Nanobody variants against a ribonuclease P protein

The site on this target, the ribonuclease P protein component from Candidatus Coproplasma, sets exposed phenylalanines among lysines and an arginine. A binder has to cover greasy rings while leaving the positive charges beside them either paired or in water. The binder here is a 112-residue nanobody (VHH). All structures and binding effects described below are computed, and none has been measured.

Target sequence: MRYTRLKKNTDFQKLFKRGKRVFSPHITLLYAPSRTQIMGIALSKKHGKAVRRNRIKRVIRAAYDNTVVNLGCCYSVVVMPKADVEITYGMMERELLSCFKRMNAASQKSPD

Starting nanobody: EVQLVESGGGLVQAGGSLRLSCVASGIDVDDEILAWYRQPPGNERDWVATIWRGIIAYADSVKGRFTVSRDNAKNTLYLQMNSLEPEDTATYYCWDFGDRIWGQGTLVTVSS

Structure prediction before any mutation:
Amino acid sequence: MRYTRLKKNTDFQKLFKRGKRVFSPHITLLYAPSRTQIMGIALSKKHGKAVRRNRIKRVIRAAYDNTVVNLGCCYSVVVMPKADVEITYGMMERELLSCFKRMNAASQKSPD
Amino acid sequence: EVQLVESGGGLVQAGGSLRLSCVASGIDVDDEILAWYRQPPGNERDWVATIWRGIIAYADSVKGRFTVSRDNAKNTLYLQMNSLEPEDTATYYCWDFGDRIWGQGTLVTVSS
Repeated sequence: MRYTRLKKNTDFQKLFKRGKRVFSPHITLLYAPSRTQIMGIALSKKHGKAVRRNRIKRVIRAAYDNTVVNLGCCYSVVVMPKADVEITYGMMERELLSCFKRMNAASQKSPD
Repeated sequence: EVQLVESGGGLVQAGGSLRLSCVASGIDVDDEILAWYRQPPGNERDWVATIWRGIIAYADSVKGRFTVSRDNAKNTLYLQMNSLEPEDTATYYCWDFGDRIWGQGTLVTVSS
């Protein structure tokens, strides 16, 4: 895998303290700079029962693993998919790449 | 379908306390990534705090003075604000990251 799963409370806190948001039609990403590539997936009961939620996670993890090489910097990311839509691999791949392009562009501008 | 309704704002003197409520419908407050934001007059919305299950993160400017809690039976998120300062004057908003839904806001005015 080209990333590790988000587990530490301190990484979560940094995301919300310093993180930025990027949106696509079916996902929201919250992201912050990191030493390594880290990704977590936020789901709730509205995404369905356990079997359906596990399918969504597998699809997002596969798409993230295939696309993360396109990030110019290491980020810690939380992926928040919309409920009540069918999440597919092709959809996630396209939308992750679109989000990554915007994240890369924001990083190159260097605020200040 | 998803709605967030803030209440509890008002006029309070510096050093005082106030508790804001965010009543949710269409989601469970114990499942979602929920946040408090505030918008000072003439400024952009600033992050205040985020809660996700057992994890809470606070902005440095409110840490130690503000406390997030929830009541799952009432499906309500709270923001307890203590030691209020004039700089805390803002419209306070509840935010659902997953559904990208804002509440209407509640105004807090802190006088010196």

Numbering is sequential along each chain and follows no antibody scheme. In the starting model, the binder's CDR2 lies against the target helix bearing Phe12 and Phe16, CDR1 meets target Ser44 to Lys46, and CDR3 reaches the strand bearing target Arg21 and Phe23. Every mutation is in the binder. Each variant is built from and compared with the reference, meaning the best design so far.

1. T50P replaces a CDR2 threonine that rests against target Phe16. The calculation disfavors the variant, and the starting design remains the reference. No reliable bound arrangement emerges, so the new contacts are unknown. Proline lacks a backbone NH and restricts the chain, which may distort this stretch of the binder.

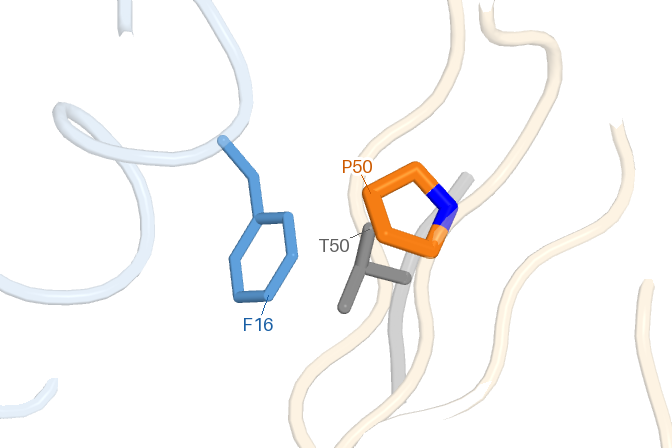
T50P beside target Phe16, with the old side chain in gray, the new one in orange and the target in blue. Dashes in these pictures mark polar contacts in a single prediction; only those that persist from model to model count as bonds in the text.

2. W95F shrinks a CDR3 tryptophan that only grazes target Arg21. This variant is superior by the score and becomes the reference. Phe95 sits against Arg21, suggesting that the smaller ring fits more closely in this setting. The gain comes even though binder Lys63 now lies near the like-charged target Lys17.

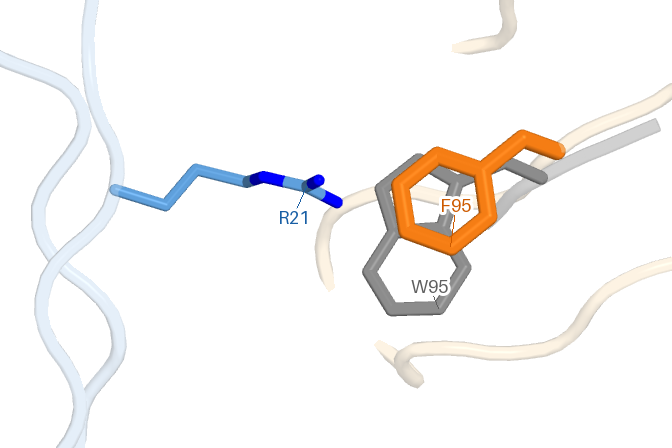
W95F beside target Arg21.

3. I55P alters a CDR2 isoleucine in contact with target Asn9, Phe12 and Phe16. It is strongly disfavored by the calculation and is dropped. The complex cannot be modelled with confidence. Lost hydrophobic cover on the helix and a constrained CDR2 backbone are both plausible causes.

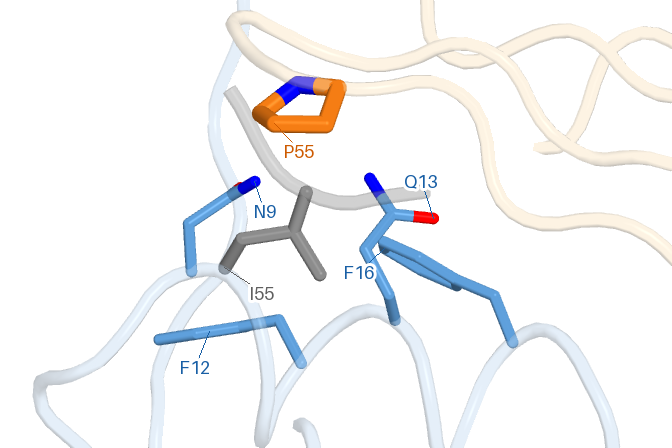
I55P with target Asn9, Phe12, Gln13 and Phe16.

4. D31S changes a CDR1 aspartate that lies against target Ser44 and hydrogen-bonds to the backbone of target Lys45. By the score the variant is inferior, so the reference stands. Ser31 touches Lys45 but lacks the backbone bond. A new salt bridge from binder Asp30 to that lysine apparently does not make up the loss.

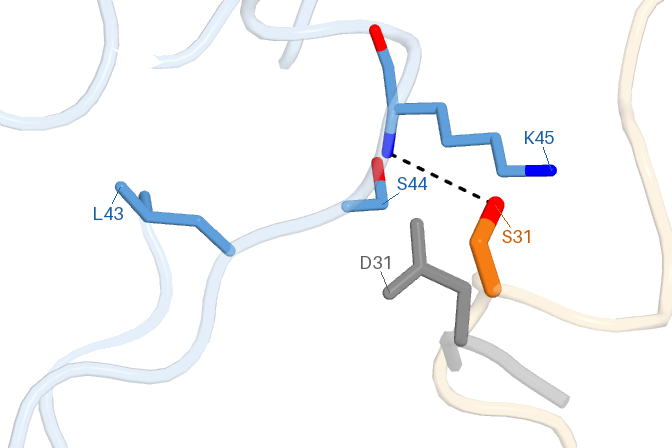
D31S with target Leu43, Ser44 and Lys45.

5. I56Y places an aromatic ring at a CDR2 position whose backbone hydrogen-bonds to target Gln13. The score is essentially unchanged, and Ile56 stays. Tyr56 makes the same bond, which needs no particular side chain. Binder Asp30 and Asp31 gain contacts with target Lys45, to no evident benefit.

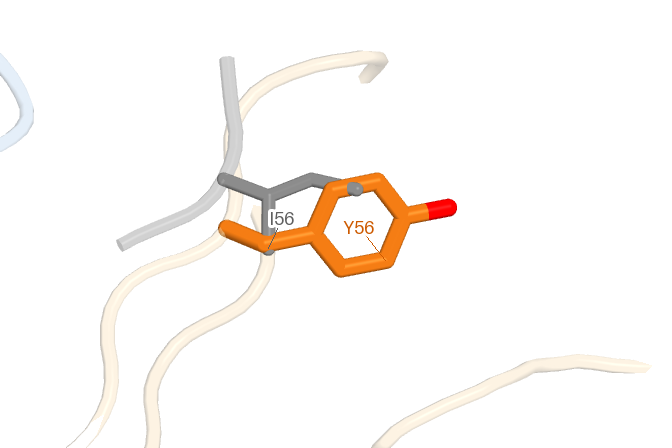
I56Y, with no target residue close enough to be drawn.

6. I33F enlarges a CDR1 residue nestled against target Phe16, Ala42 and Met80. The calculation rates it about level with the reference, which is retained. Phe33 keeps those partners and also reaches target Leu30. This hydrophobic patch seems to have room for a ring without rewarding the extra bulk.

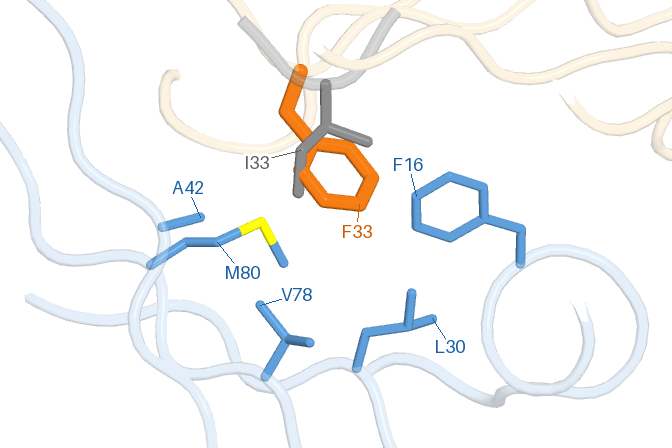
I33F among target Phe16, Leu30, Ala42, Val78 and Met80.

7. D30A and T50Y come together. In CDR1, Asp30 makes only glancing contact with target Lys45, while Thr50 in CDR2 leans on target Phe16. The pair is far inferior by the score and is discarded. No dependable pose results. Tyrosine may crowd Phe16, and alanine removes a negative charge near a lysine, but the effects cannot be separated.

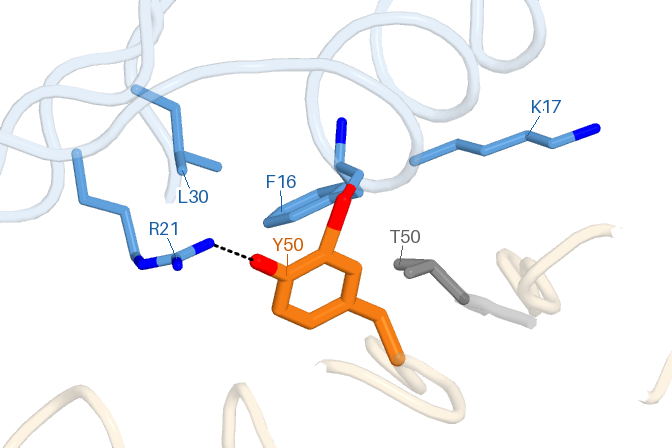
T50Y with target Phe16, Lys17, Arg21 and Leu30.

8. A57Q lengthens a CDR2 alanine that touches target Phe16. The calculation heavily disfavors it, and Ala57 is kept. The binder's placement becomes uncertain. A likely reading is that this position lies too close to the target helix to take a long side chain comfortably.

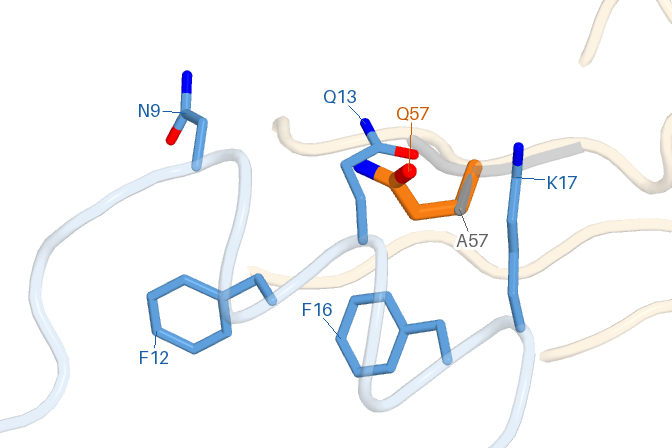
A57Q laid onto the earlier design's pose, with target Asn9, Phe12, Gln13, Phe16 and Lys17.

9. R100H replaces a CDR3 arginine that lies on target Phe23 and hydrogen-bonds to target Thr28 and the backbones of Ser24 and Ile27. The score barely moves, leaving the reference in place. His100 instead contacts and hydrogen-bonds to target Arg21, and some contacts elsewhere lapse, including the bond from binder Ile56 to target Gln13. The new interaction, together with relief of the arginine's repulsion from target Lys82, may offset these losses.

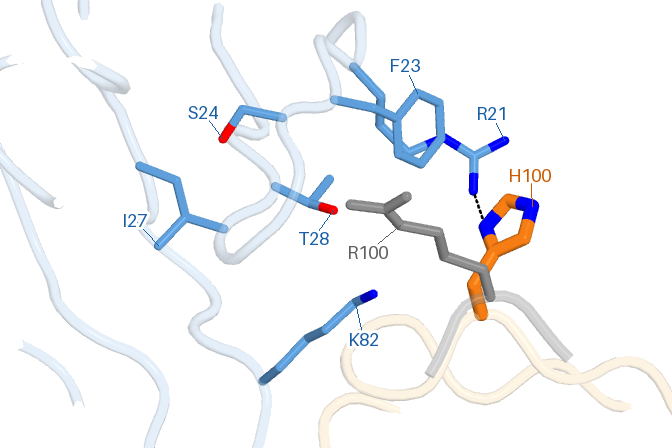
R100H with target Arg21, Phe23, Ser24, Ile27, Thr28 and Lys82.

10. I56M puts a flexible side chain on the CDR2 residue whose main chain bonds to target Gln13. The calculation shows no real preference, and the mutation is not carried forward. Met56 preserves the bond, as tyrosine does, which supports the view that the side chain matters little here.

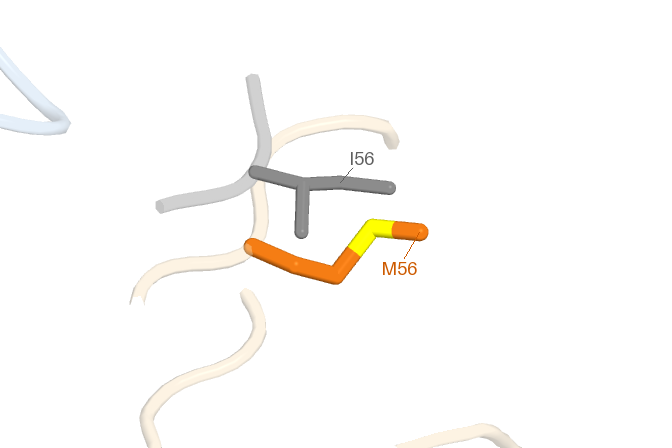
I56M, with no target residue near enough to appear.

11. D31L swaps the CDR1 aspartate that meets target Ser44 and the Lys45 backbone for a nonpolar residue of similar shape. The variant is disfavored by the calculation and set aside. Like serine, Leu31 touches Lys45 without the hydrogen bond. Simple contact appears to be a poor substitute for that polar interaction.

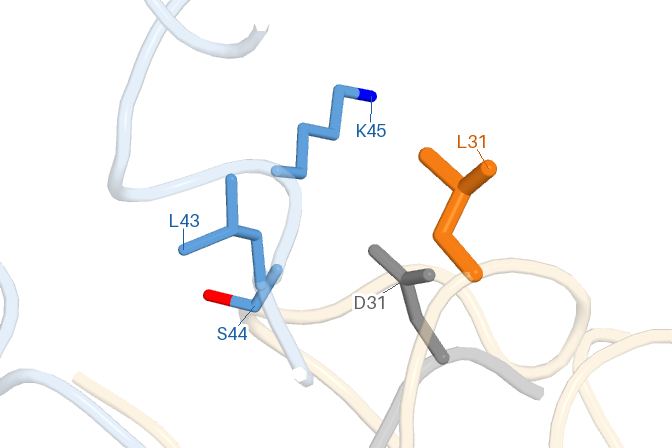
D31L with target Leu43, Ser44 and Lys45.

12. W52F trims a CDR2 tryptophan that covers target Phe12, Phe16 and Ala42. The calculation favors this variant, making it the reference, with Phe52 and Phe95 both present. Phe52 keeps the target phenylalanines as partners and gives up Ala42. The contacts alone do not explain the gain, though a smaller ring may settle more easily against the helix.

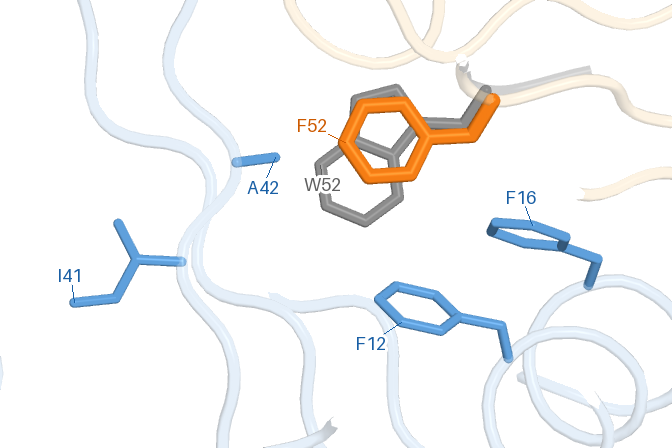
W52F with target Phe12, Phe16, Ile41 and Ala42.

13. F52Y adds a hydroxyl to the CDR2 ring facing target Phe12 and Phe16, and F95W restores tryptophan at the CDR3 position against target Arg21. Together they are superior by the score, and both pass into the reference. Each ring keeps its partners, and binder Ile33 gains contact with target Ala42. No hydrogen bond from Tyr52 to the target appears, so the reason is unclear, and this comparison alone cannot credit either mutation.

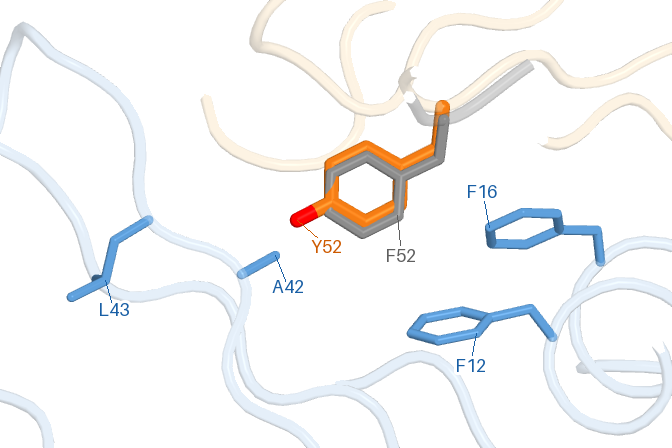
F52Y with target Phe12, Phe16, Ala42 and Leu43.

14. E32D shortens a CDR1 glutamate that hydrogen-bonds to target Ser44 and lies along target Lys46, forming a salt bridge with it. The result is far inferior by the score, and Glu32 stays. Asp32 retains the hydrogen bond and the salt bridge but loses the close packing with Lys46. Glutamate's extra methylene probably allows a fit that charge alone cannot supply.

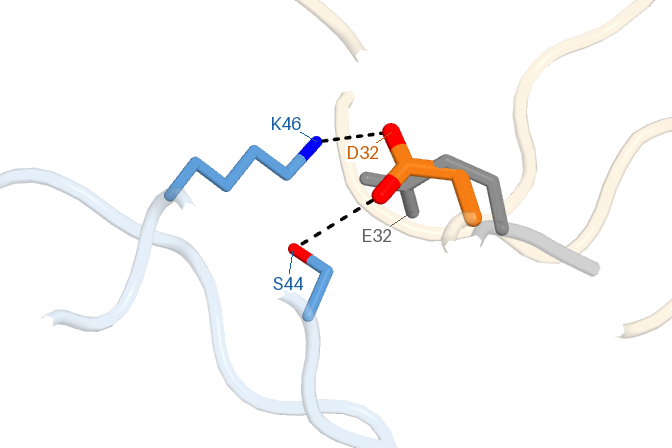
E32D with target Ser44 and Lys46.

15. E32A removes that same carboxylate from target Ser44 and Lys46, while A57F enlarges the CDR2 alanine next to target Gln13 and Phe16. The calculation strongly disfavors the combination, and neither is kept. Ala32 has no persistent partner, and binder Asp28 and Asp30 lose their salt bridges to target Lys45. Phe57 spreads across target Asn9, Phe12, Gln13 and Phe16. Lost charge pairing may outweigh the added contact, or the ring itself may displace the binder.

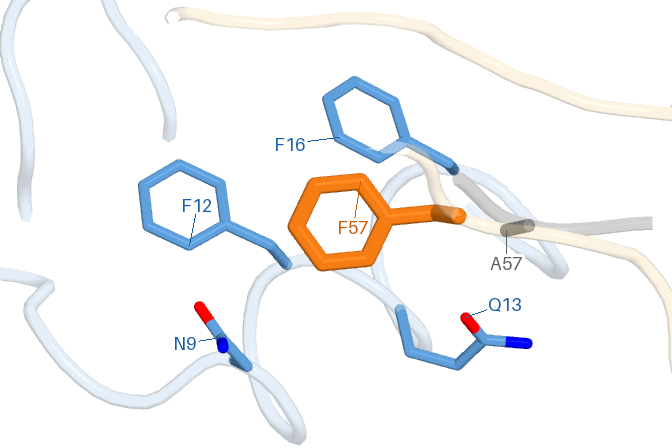
A57F with target Asn9, Phe12, Gln13 and Phe16.

16. D31E keeps the charge but extends the CDR1 side chain that meets target Ser44 and the Lys45 backbone. By the score it is inferior by a wide margin, and the reference holds. The model yields no trustworthy complex. Taken with the serine and leucine variants, this suggests that the position needs a carboxylate at aspartate's shorter reach.

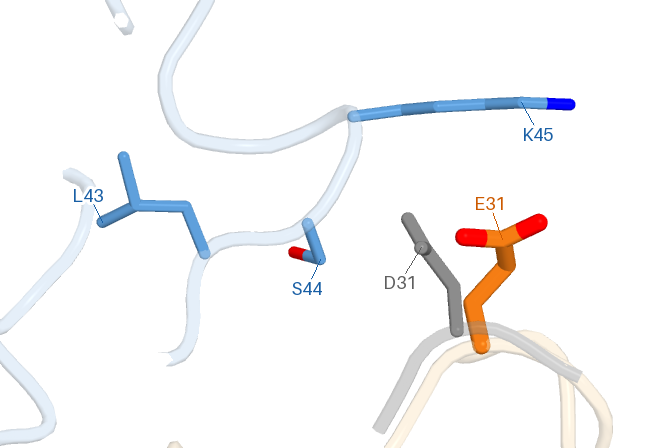
D31E with target Leu43, Ser44 and Lys45.

17. D99W exchanges a CDR3 aspartate, salt-bridged to target Lys46, for a large aromatic residue. It is sharply disfavored by the calculation and goes no further. Trp99 rests on target Ala83 and Asp84 instead. Binder Asp28 also loses its bridge to target Lys45, and binder Trp95 its contact with target Arg21. The new packing seems unable to repay these losses.

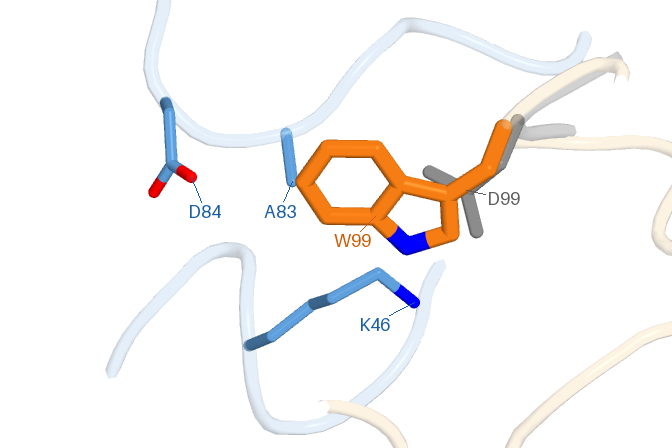
D99W with target Lys46, Ala83 and Asp84.

18. I55N makes a polar residue of the CDR2 isoleucine on target Asn9, Phe12, Gln13 and Phe16, and R100F replaces the CDR3 arginine engaging target Phe23, Ser24, Ile27 and Thr28. The score ranks this variant far inferior, so the reference is unchanged. No confident binding mode is found. Since position 100 tolerates histidine, suspicion falls on the loss of Ile55, but phenylalanine lacks histidine's hydrogen-bonding ability and either mutation could be responsible.

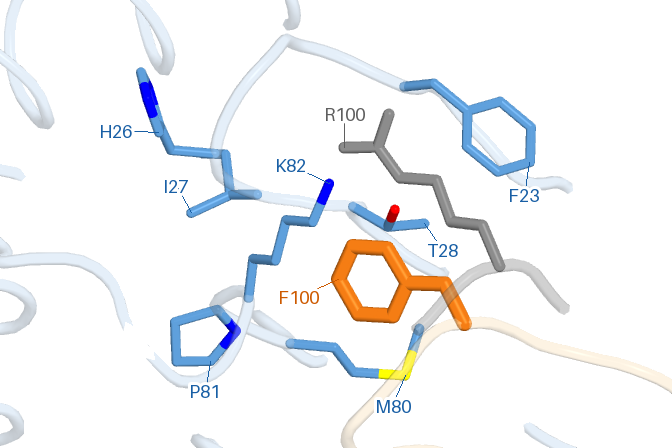
R100F with target Phe23, His26, Ile27, Thr28, Met80, Pro81 and Lys82.

The best design overall is variant 13: EVQLVESGGGLVQAGGSLRLSCVASGIDVDDEILAWYRQPPGNERDWVATIYRGIIAYADSVKGRFTVSRDNAKNTLYLQMNSLEPEDTATYYCWDFGDRIWGQGTLVTVSS

Because position 95 returns to tryptophan, this design differs from the start only by W52Y. It is far superior to the start by the score, and its interface is modelled with confidence. That comparison isolates W52Y as the source of the net predicted gain. Whether Phe95 would help alongside Tyr52 is untested.

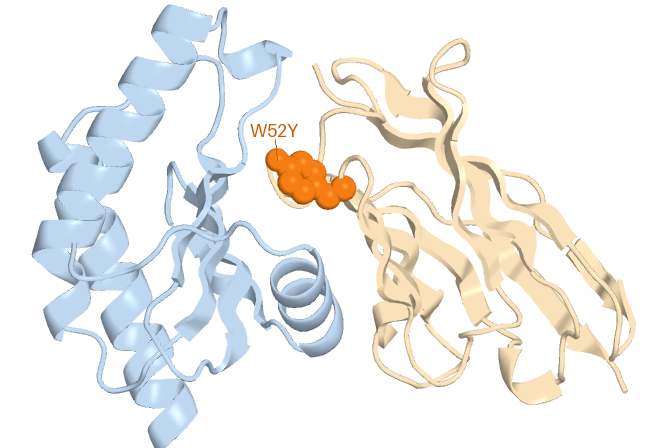
The final complex, with the target in pale blue, the binder in pale orange and the W52Y side chain as orange spheres.

Against the target helix bearing Phe12 and Phe16, the predictions favor closely fitted, largely nonpolar cover. At binder position 52 they prefer tyrosine or phenylalanine to tryptophan, supported by hydrophobic Ile55 and compact Thr50 and Ala57. Binder position 33 accepts isoleucine or phenylalanine. Framework Trp47 and Asp60 meet the same helix at target Lys17, though neither is varied.

Around target Ser44, Lys45 and Lys46, the predictions favor acidic residues of particular lengths: aspartate at binder position 31, glutamate at 32 and a retained Asp99, with binder Asp28 and Asp30 adding salt bridges. In CDR3, aromatic residues at 95 and 97 lie against target Arg21, and position 100 does about equally well with arginine or histidine. Binder position 56 contributes through its backbone and tolerates the side chains tried.

The calculations argue against proline at binder positions 50 and 55, against enlarging Ala57, and against removing or resizing the carboxylates at 31 and 32 or trading Asp99 for a bulky ring. Extra contact alone does not reliably improve predicted binding at this site.